The surface this nanobody covers is a helical face of an ESAT-6-like protein from Carbonactinospora thermoautotrophica, where nonpolar side chains lie among charged ones. Every structure and every effect on binding described here is computed, not measured.

The target sequence: MSGPAIIDVDFALMQQGVDAIKNTGKVMYEQLSQIKKDVQRLRGVWEGEASDAFDQRWQDVEKYAESAILNLARLGEILGNAKEIFNTAEQQNLQMLG

The starting nanobody, of 124 residues: QVQLVESGGGLVQAGGSLTLSCVASGRKDLRYAMGWFRQAPGKEREFVAAIQTIVGITNYADSVKGRFTISRDDAKNTVYLQMNSLKPEETAVYYCAAGGLLTTDPTSPEYAYWGQGTQVTVSS

Predicted complex (target, then binder):
């Protein structure tokens, strides 16, 4: 019979989740940065009302992508903190049972 | 509105080590990208290292890779540059720079905010 249910928490799975979230944020940042560079290159050769409309839409996309990257970073922090709280509680329980 | 204050510069012997600090204040969304640049007398300001403080991605100039390390302490609003195995040609004023999350080219001096600089002198 294992100890309390809290010591059955799969820390490896939690860590995989933390790593996946952080890696997703890095990939999004890298891809969006490349797209922004490409957009700036396009803007160097494109003029007119269609170009102005594209700029406005791109600014909207950039704003939403920044929010998504910030939210992913926050989510990774939250899961990482939760993992540490569970790990601390498990070490205390093991010491009591020990 | 971002303010950047560098410190840690000074005189060091070739082969020695030095750590620069950049304490940042002001709107955090305007300083998610931070970097170090340097300028020797009579030369253009050149890129040294950069960090995207949210996702942790770093970039280094080829001339400093393996010897310099950029890092951050978010609790202290500080970015560090650890410089090891310093060479006399690295004598320069080192500047801290900051920009928004999606700085297009972290190696370009197109950052919006700059510190006053700190002198690093590497003697032979």
């Amino acid at each position: 019979m294992s100890g309390p249910a809290i010591i059955d928490v799969d820390f490896a799975l939690m860590q995989q989740g933390v790593d996946a979230i952080k890696n997703t944020g890095k990939v999004m940042y890298e891809q969006l940065s490349q797209i922004k560079k490409d957009v700036q290159r396009l803007r160097g050769v494109w003029e007119g009302e269609a170009s102005d409309a594209f700029d406005q839409r791109w600014q909207d996309v950039e704003k939403y992508a920044e929010s998504a990257i910030l939210n992913l970073a926050r989510l990774g922090e939250i899961l990482g903190n939760a993992k540490e709280i569970f790990n601390t509680a498990e070490q205390q329980n093991l010491q009591m049972l020990g | 509105q971002v303010q950047l204050v560098e410190s840690g510069g000074g005189l060091v012997q070739a082969g020695g080590s030095l750590t620069l600090s950049c304490v940042a204040s002001g709107r955090k969304d305007l300083r998610y990208a931070m970097g170090w640049f340097r300028q020797a007398p009579g030369k253009e300001r050149e890129f040294v290292a950069a960090i995207q403080t949210i996702v942790g991605i770093t970039n280094y100039a080829d001339s400093v890779k393996g010897r310099f390390t950029i890092s951050r302490d978010d609790a202290k609003n500080t970015v560090y540059l650890q410089m090891n195995s310093l060479k006399p040609e690295e004598t320069a004023v080192y500047y801290c720079a900051a920009g928004g999350l999606l700085t297009t080219d972290p190696t370009s001096p197109e950052y919006a905010y700059w510190g006053q600089g700190t002198q690093v002198t590497v003697s032979s």

Numbering runs sequentially along each chain, rather than by an antibody scheme. Edits are always in the binder, and each design is compared with the parent sequence, the best so far.

## Design 1

Should we expect Y to H at position 32, I to L at position 57 and L to G at position 102 to change binding? Yes, the prediction is much worse. In the parent sequence, binder Y32 (CDR1) rests on target L70, and binder I57 (CDR2) on target K26, Y29 and E30. Binder L102 (CDR3) lies against target Y29, L32, E62 and E66, with a backbone hydrogen bond to K36. Glycine removes that side chain, but with no reliable pose for the variant, blame cannot be assigned.

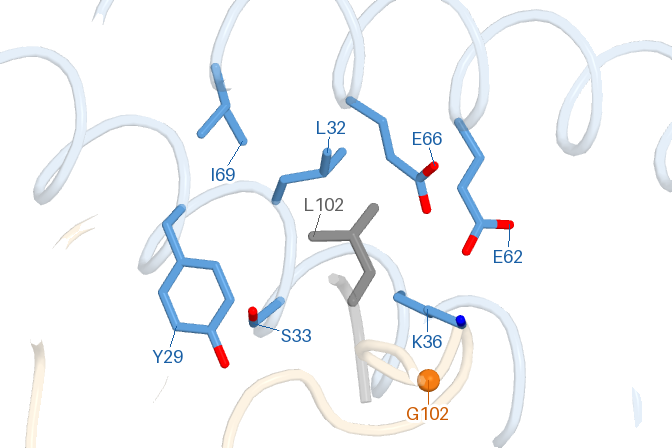
L to G at position 102, overlaid on the parent pose near target Y29, L32 and E66, with the old side chain gray, the new residue orange and the target blue. Throughout, dashed lines are the polar contacts of just the one model drawn; some don't hold up in repeat predictions, and the text doesn't count them.

## Design 2

Do Y to F at position 32, L to M at position 102 and T to F at position 103 make a gain-of-binding variant? No, predicted binding falls sharply. Binder position 32 loses its hydroxyl, 102 becomes more flexible, and a bulky ring replaces T103, which only grazes target Y29. The design cannot be placed with confidence, and any of these could be responsible.

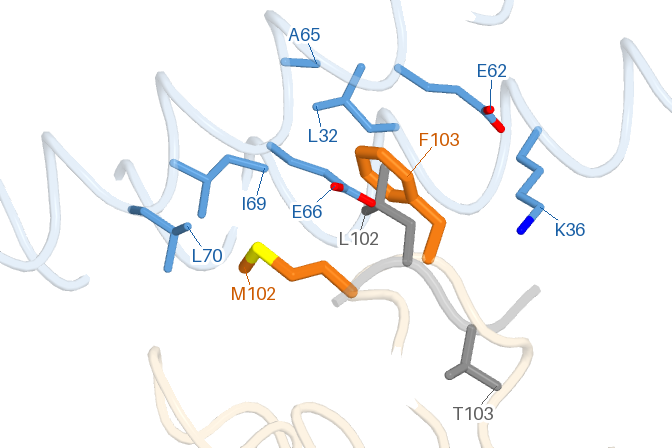
L to M at position 102 and T to F at position 103, near target L32, E66 and I69.

## Design 3

If we made I to L at position 54 and L to I at position 102, would binding suffer? Yes, badly, according to the prediction. Binder I54, in CDR2, leans on target L70. Both edits keep size and hydrophobicity and only move a branch, yet no dependable pose emerges, which suggests that shape matters at one or both positions.

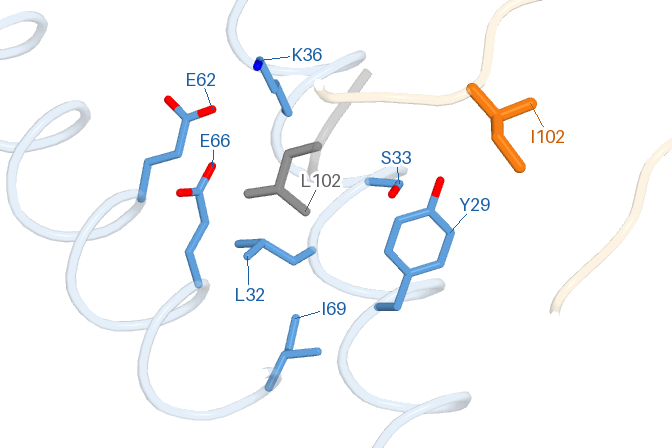
L to I at position 102, overlaid on the parent pose beside target Y29, L32 and E66.

## Design 4

Might Y to D at position 32 and T to S at position 104 make this a weaker binder? Yes, a far weaker one is predicted. Aspartate puts a charge where a ring meets the nonpolar target L70, while serine trims a methyl from binder T104, which touches target K37. The former seems the harsher edit, but they are not separated and the pose is uncertain.

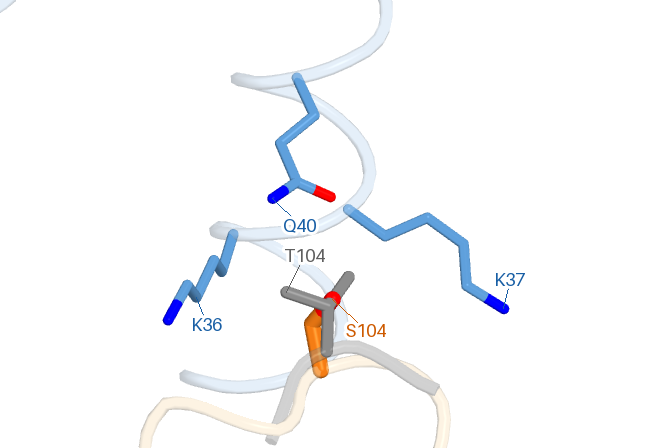
T to S at position 104, overlaid on the parent pose near target K36, K37 and Q40.

## Design 5

Does Y to R at position 32 strengthen binding? No, modelled binding gets much weaker, and no trustworthy pose remains. This edit stands alone, so binder position 32 matters in its own right. A flexible, charged arginine is probably a poor substitute for a ring against target L70.

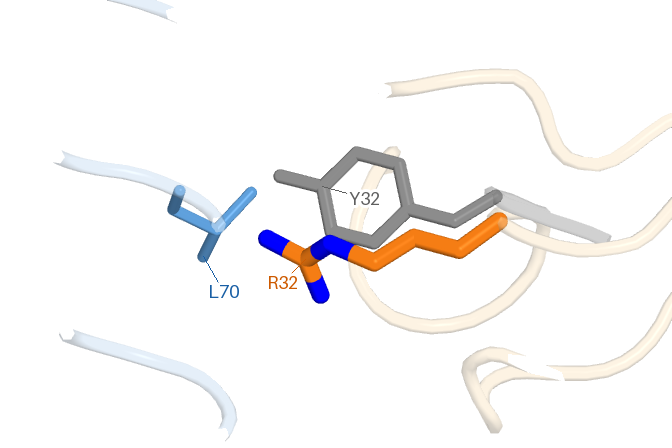
Y to R at position 32, overlaid on the parent pose next to target L70.

## Design 6

Should we expect I to F at position 54 and L to Y at position 102 to leave binding intact? No, the prediction changes for the worse. Rings replace the aliphatic side chains facing target L70 and the patch around target Y29. They may be too bulky, though the pose is too doubtful to tell.

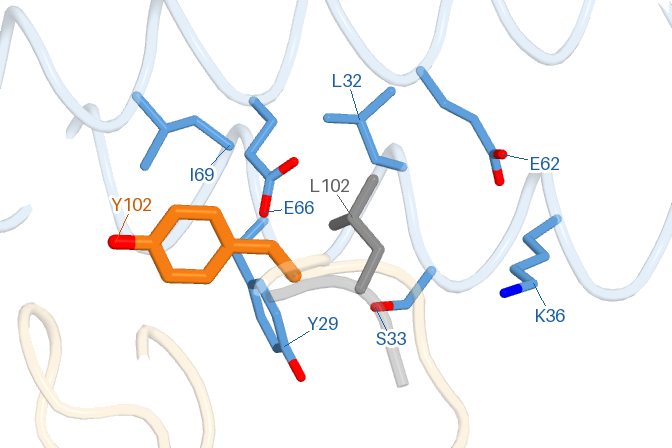
L to Y at position 102, among target Y29, L32, K36 and E66.

## Design 7

Should I to M at position 54 count as a gain of binding? No, it is predicted to lose binding, and its placement is unresolved. Methionine is still hydrophobic but is longer and unbranched, so hydrophobicity alone seems insufficient beside target L70.

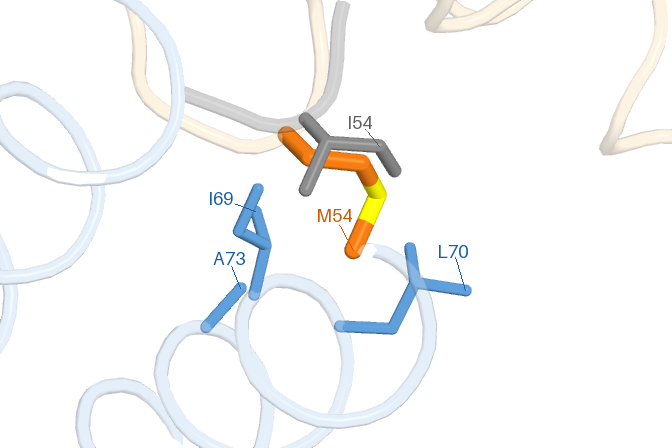
I to M at position 54, near target I69, L70 and A73.

## Design 8

If we made Y to W at position 32, would binding suffer? Yes, the computed loss is large. Tryptophan keeps an aromatic ring to offer target L70, yet gives no convincing pose. The position apparently depends on something more specific, perhaps the size of tyrosine or its hydroxyl.

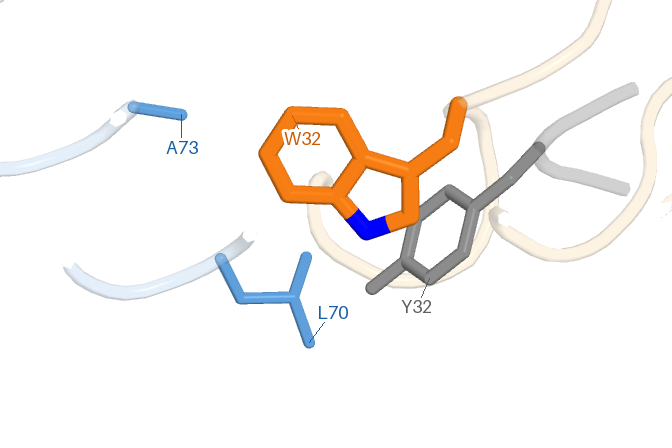
Y to W at position 32, near target L70 and A73.

## Design 9

Could L to N at position 101 make the nanobody a weaker binder? Yes, it is predicted to be weaker. Binder L101, in CDR3, sits against target E66 and I69. A polar amide may be uncomfortable beside that isoleucine, although no firm pose is available to check.

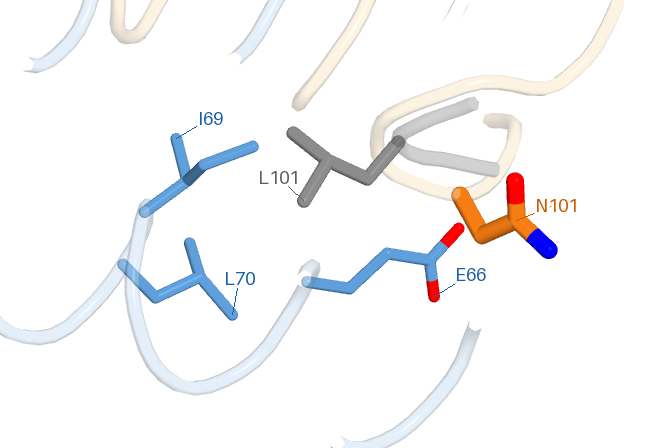
L to N at position 101, near target E66, I69 and L70.

## Design 10

Do Q to W at position 52, V to Q at position 55 and L to E at position 102 strengthen binding? No, predicted binding gets far weaker. In the parent's CDR2, Q52 touches target Y29, and V55 touches target K26 and Y29. The edits add bulk and polarity there and introduce an acid near target E62 and E66. Repulsion is plausible, but without a settled pose it remains a guess.

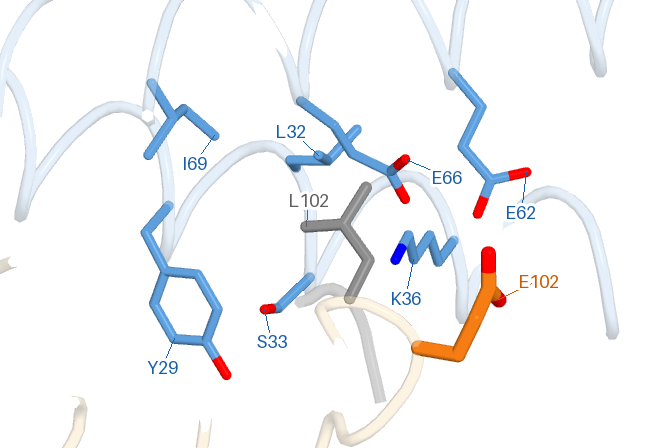
L to E at position 102, near target Y29, K36, E62 and E66.

## Design 11

Should we expect I to L at position 57 and L to V at position 102 to alter binding? Yes, for the worse in the prediction, with no secure pose. Both side chains border target Y29, and the shorter valine may not reach what leucine does, though the edit at 57 could also contribute. The starting design remains the parent sequence.

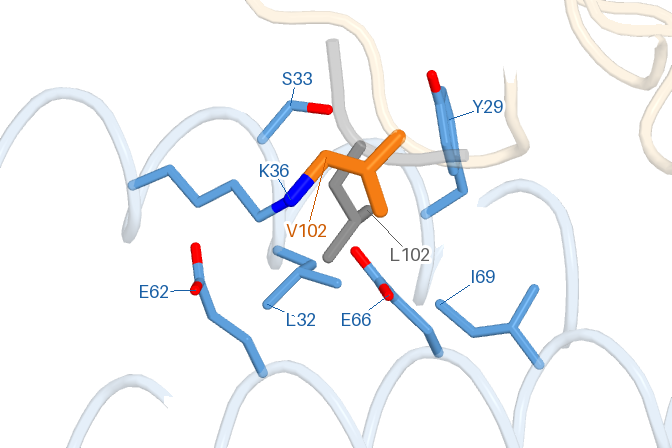
L to V at position 102, near target Y29, L32 and E66.

## Design 12

Do K to R at position 28 and G to D at position 56 make a gain-of-binding variant? Yes, predicted binding improves. Neither binder position, in CDR1 and CDR2 respectively, holds a lasting contact with the target before or after, so contacts do not explain the gain. Both edits enter the parent sequence.

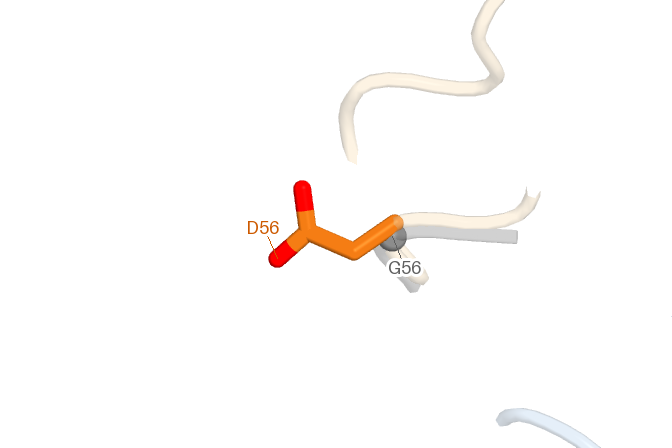
G to D at position 56, with no target residue close enough to draw.

## Design 13

If we made V to I at position 55, would binding suffer? Yes, it is predicted to. The binder's isoleucine meets target K26 and Y29 just as valine does. The extra carbon finds no new partner, but the contacts leave the loss itself unexplained. The parent sequence keeps valine.

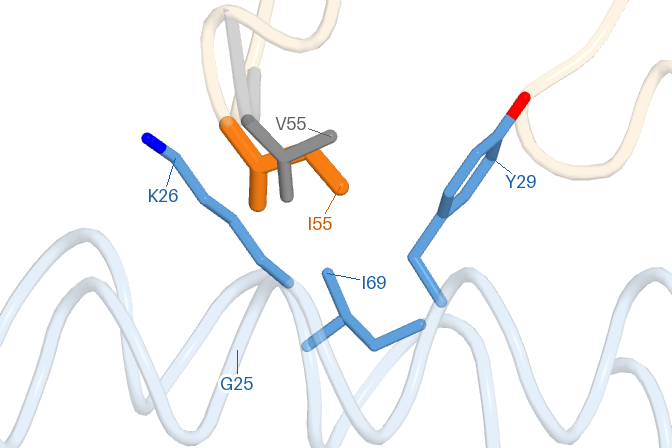
V to I at position 55, beside target G25, K26 and Y29.

## Design 14

Might I to L at position 54, V to I at position 55 and L to G at position 101 make a weaker binder? Not weaker but stronger, in the prediction, and the pose shifts. Binder position 54 moves from target L70 to A73, R74 and E77. Binder I55 adds target G25 and A73 to K26 and Y29. Binder position 101, previously against target E66, I69 and L70, now only brushes L70.

Elsewhere, binder R28 forms a salt bridge with target E77, and binder Y32 gains packing and a hydrogen bond with target R74. In exchange, binder Q52 leaves target Y29, and binder L102 loses target L32 and its backbone bond to K36.

The edit at 55 lost ground alone, and the one at 54 appeared in the unfavorable design 3, so context evidently matters. Removing the side chain at 101 may let the nanobody resettle, but no design isolates that. All three edits are carried forward.

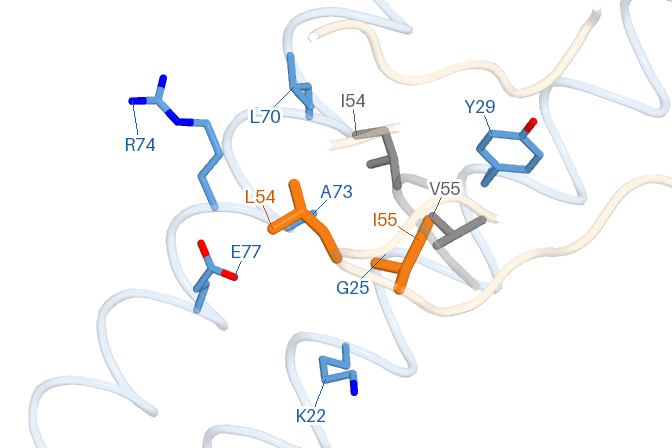
V to I at position 55 and I to L at position 54, near target G25, Y29, A73, R74 and E77.

## Design 15

Does T to V at position 104 strengthen binding? Yes, modelled binding strengthens. In the shifted pose, binder T104 hydrogen-bonds to target Y29 through both backbone and side chain. Valine, similar in shape but lacking the hydroxyl, keeps only the backbone bond. The contacts do not show why this helps, though a methyl may be cheaper to shield from water. V104 joins the parent sequence.

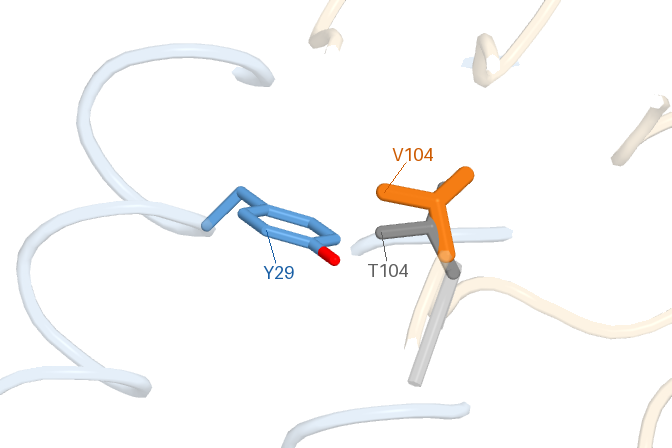
T to V at position 104, beside target Y29.

## Design 16

Should we expect L to V at position 54 and T to Q at position 103 to leave binding intact? No, the prediction is far worse. The shorter binder V54 keeps target A73 but loses R74 and E77. Binder T103 only skims target Y29, K36 and E66, whereas Q103 makes a backbone hydrogen bond to Y29 while binder V104 loses its own. Either the reduced reach or this rearrangement could be costly.

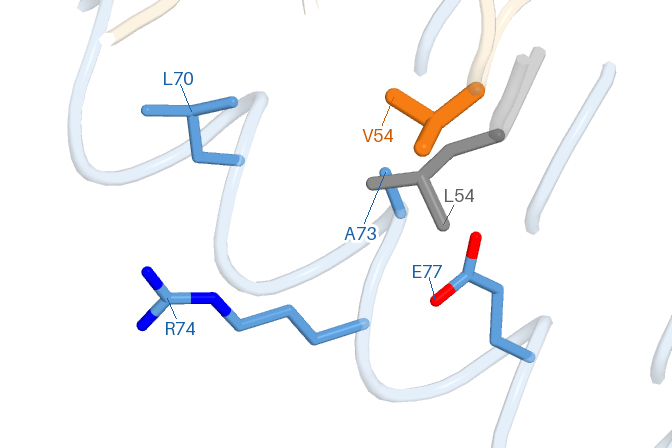
L to V at position 54, near target A73, R74 and E77.

## Design 17

Is L to E at position 54 a gain-of-binding variant? No, predicted binding drops steeply and the pose becomes unreliable. Glutamate could in principle pair with target R74, but it also brings like charge toward target E77 and gives up leucine's nonpolar fit over A73, which probably matters more.

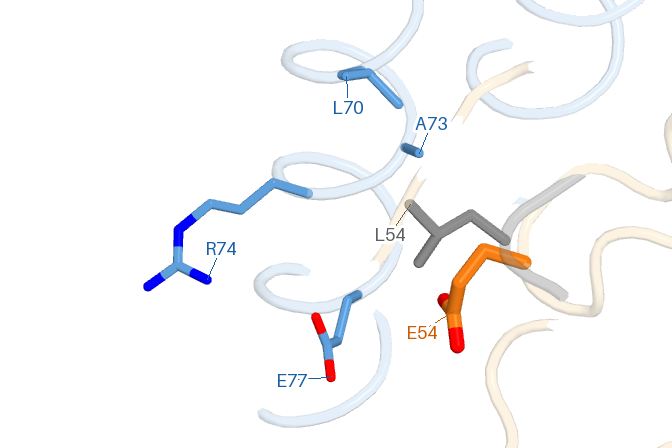
L to E at position 54, near target A73, R74 and E77.

## What the target favors

Design 15 is the best overall and is predicted to bind far better than the start, with a moderately confident interface. It carries R28, L54, I55, D56, G101 and V104.

Its sequence: QVQLVESGGGLVQAGGSLTLSCVASGRRDLRYAMGWFRQAPGKEREFVAAIQTLIDITNYADSVKGRFTISRDDAKNTVYLQMNSLKPEETAVYYCAAGGGLTVDPTSPEYAYWGQGTQVTVSS

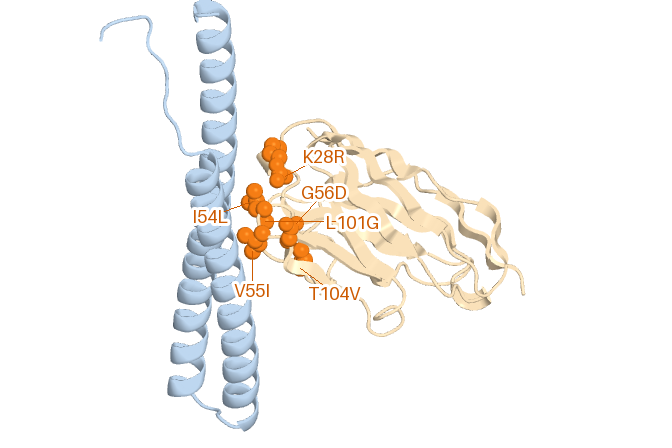
The whole final complex, with the target pale blue, the binder pale orange and side chains that differ from the start as orange spheres.

The predictions favor aliphatic side chains spread across the helices. Binder L54 covers target A73, R74 and E77, binder I55 covers G25, K26, Y29 and A73, and binder I57 covers K26, Y29 and E30. Binder L102 spans target Y29, E66, I69 and L70, and every design replacing it fares worse, although always alongside other edits. L54, I55 and G101 are supported only as a set.

Polar contacts complete the modelled interface. Binder R28 pairs with target E77, binder Y32 lies against L70 and hydrogen-bonds to R74, and the backbone of binder V104 bonds to target Y29, with no need for a hydroxyl. Binder framework R72 sits near the like-charged target K22, a possible liability that remains untested.

The predictions argue against glutamate at binder position 54, and probably against shortening it. From the starting pose, they also discourage replacing Y32, even with a larger ring, and placing methionine at 54 or asparagine at 101.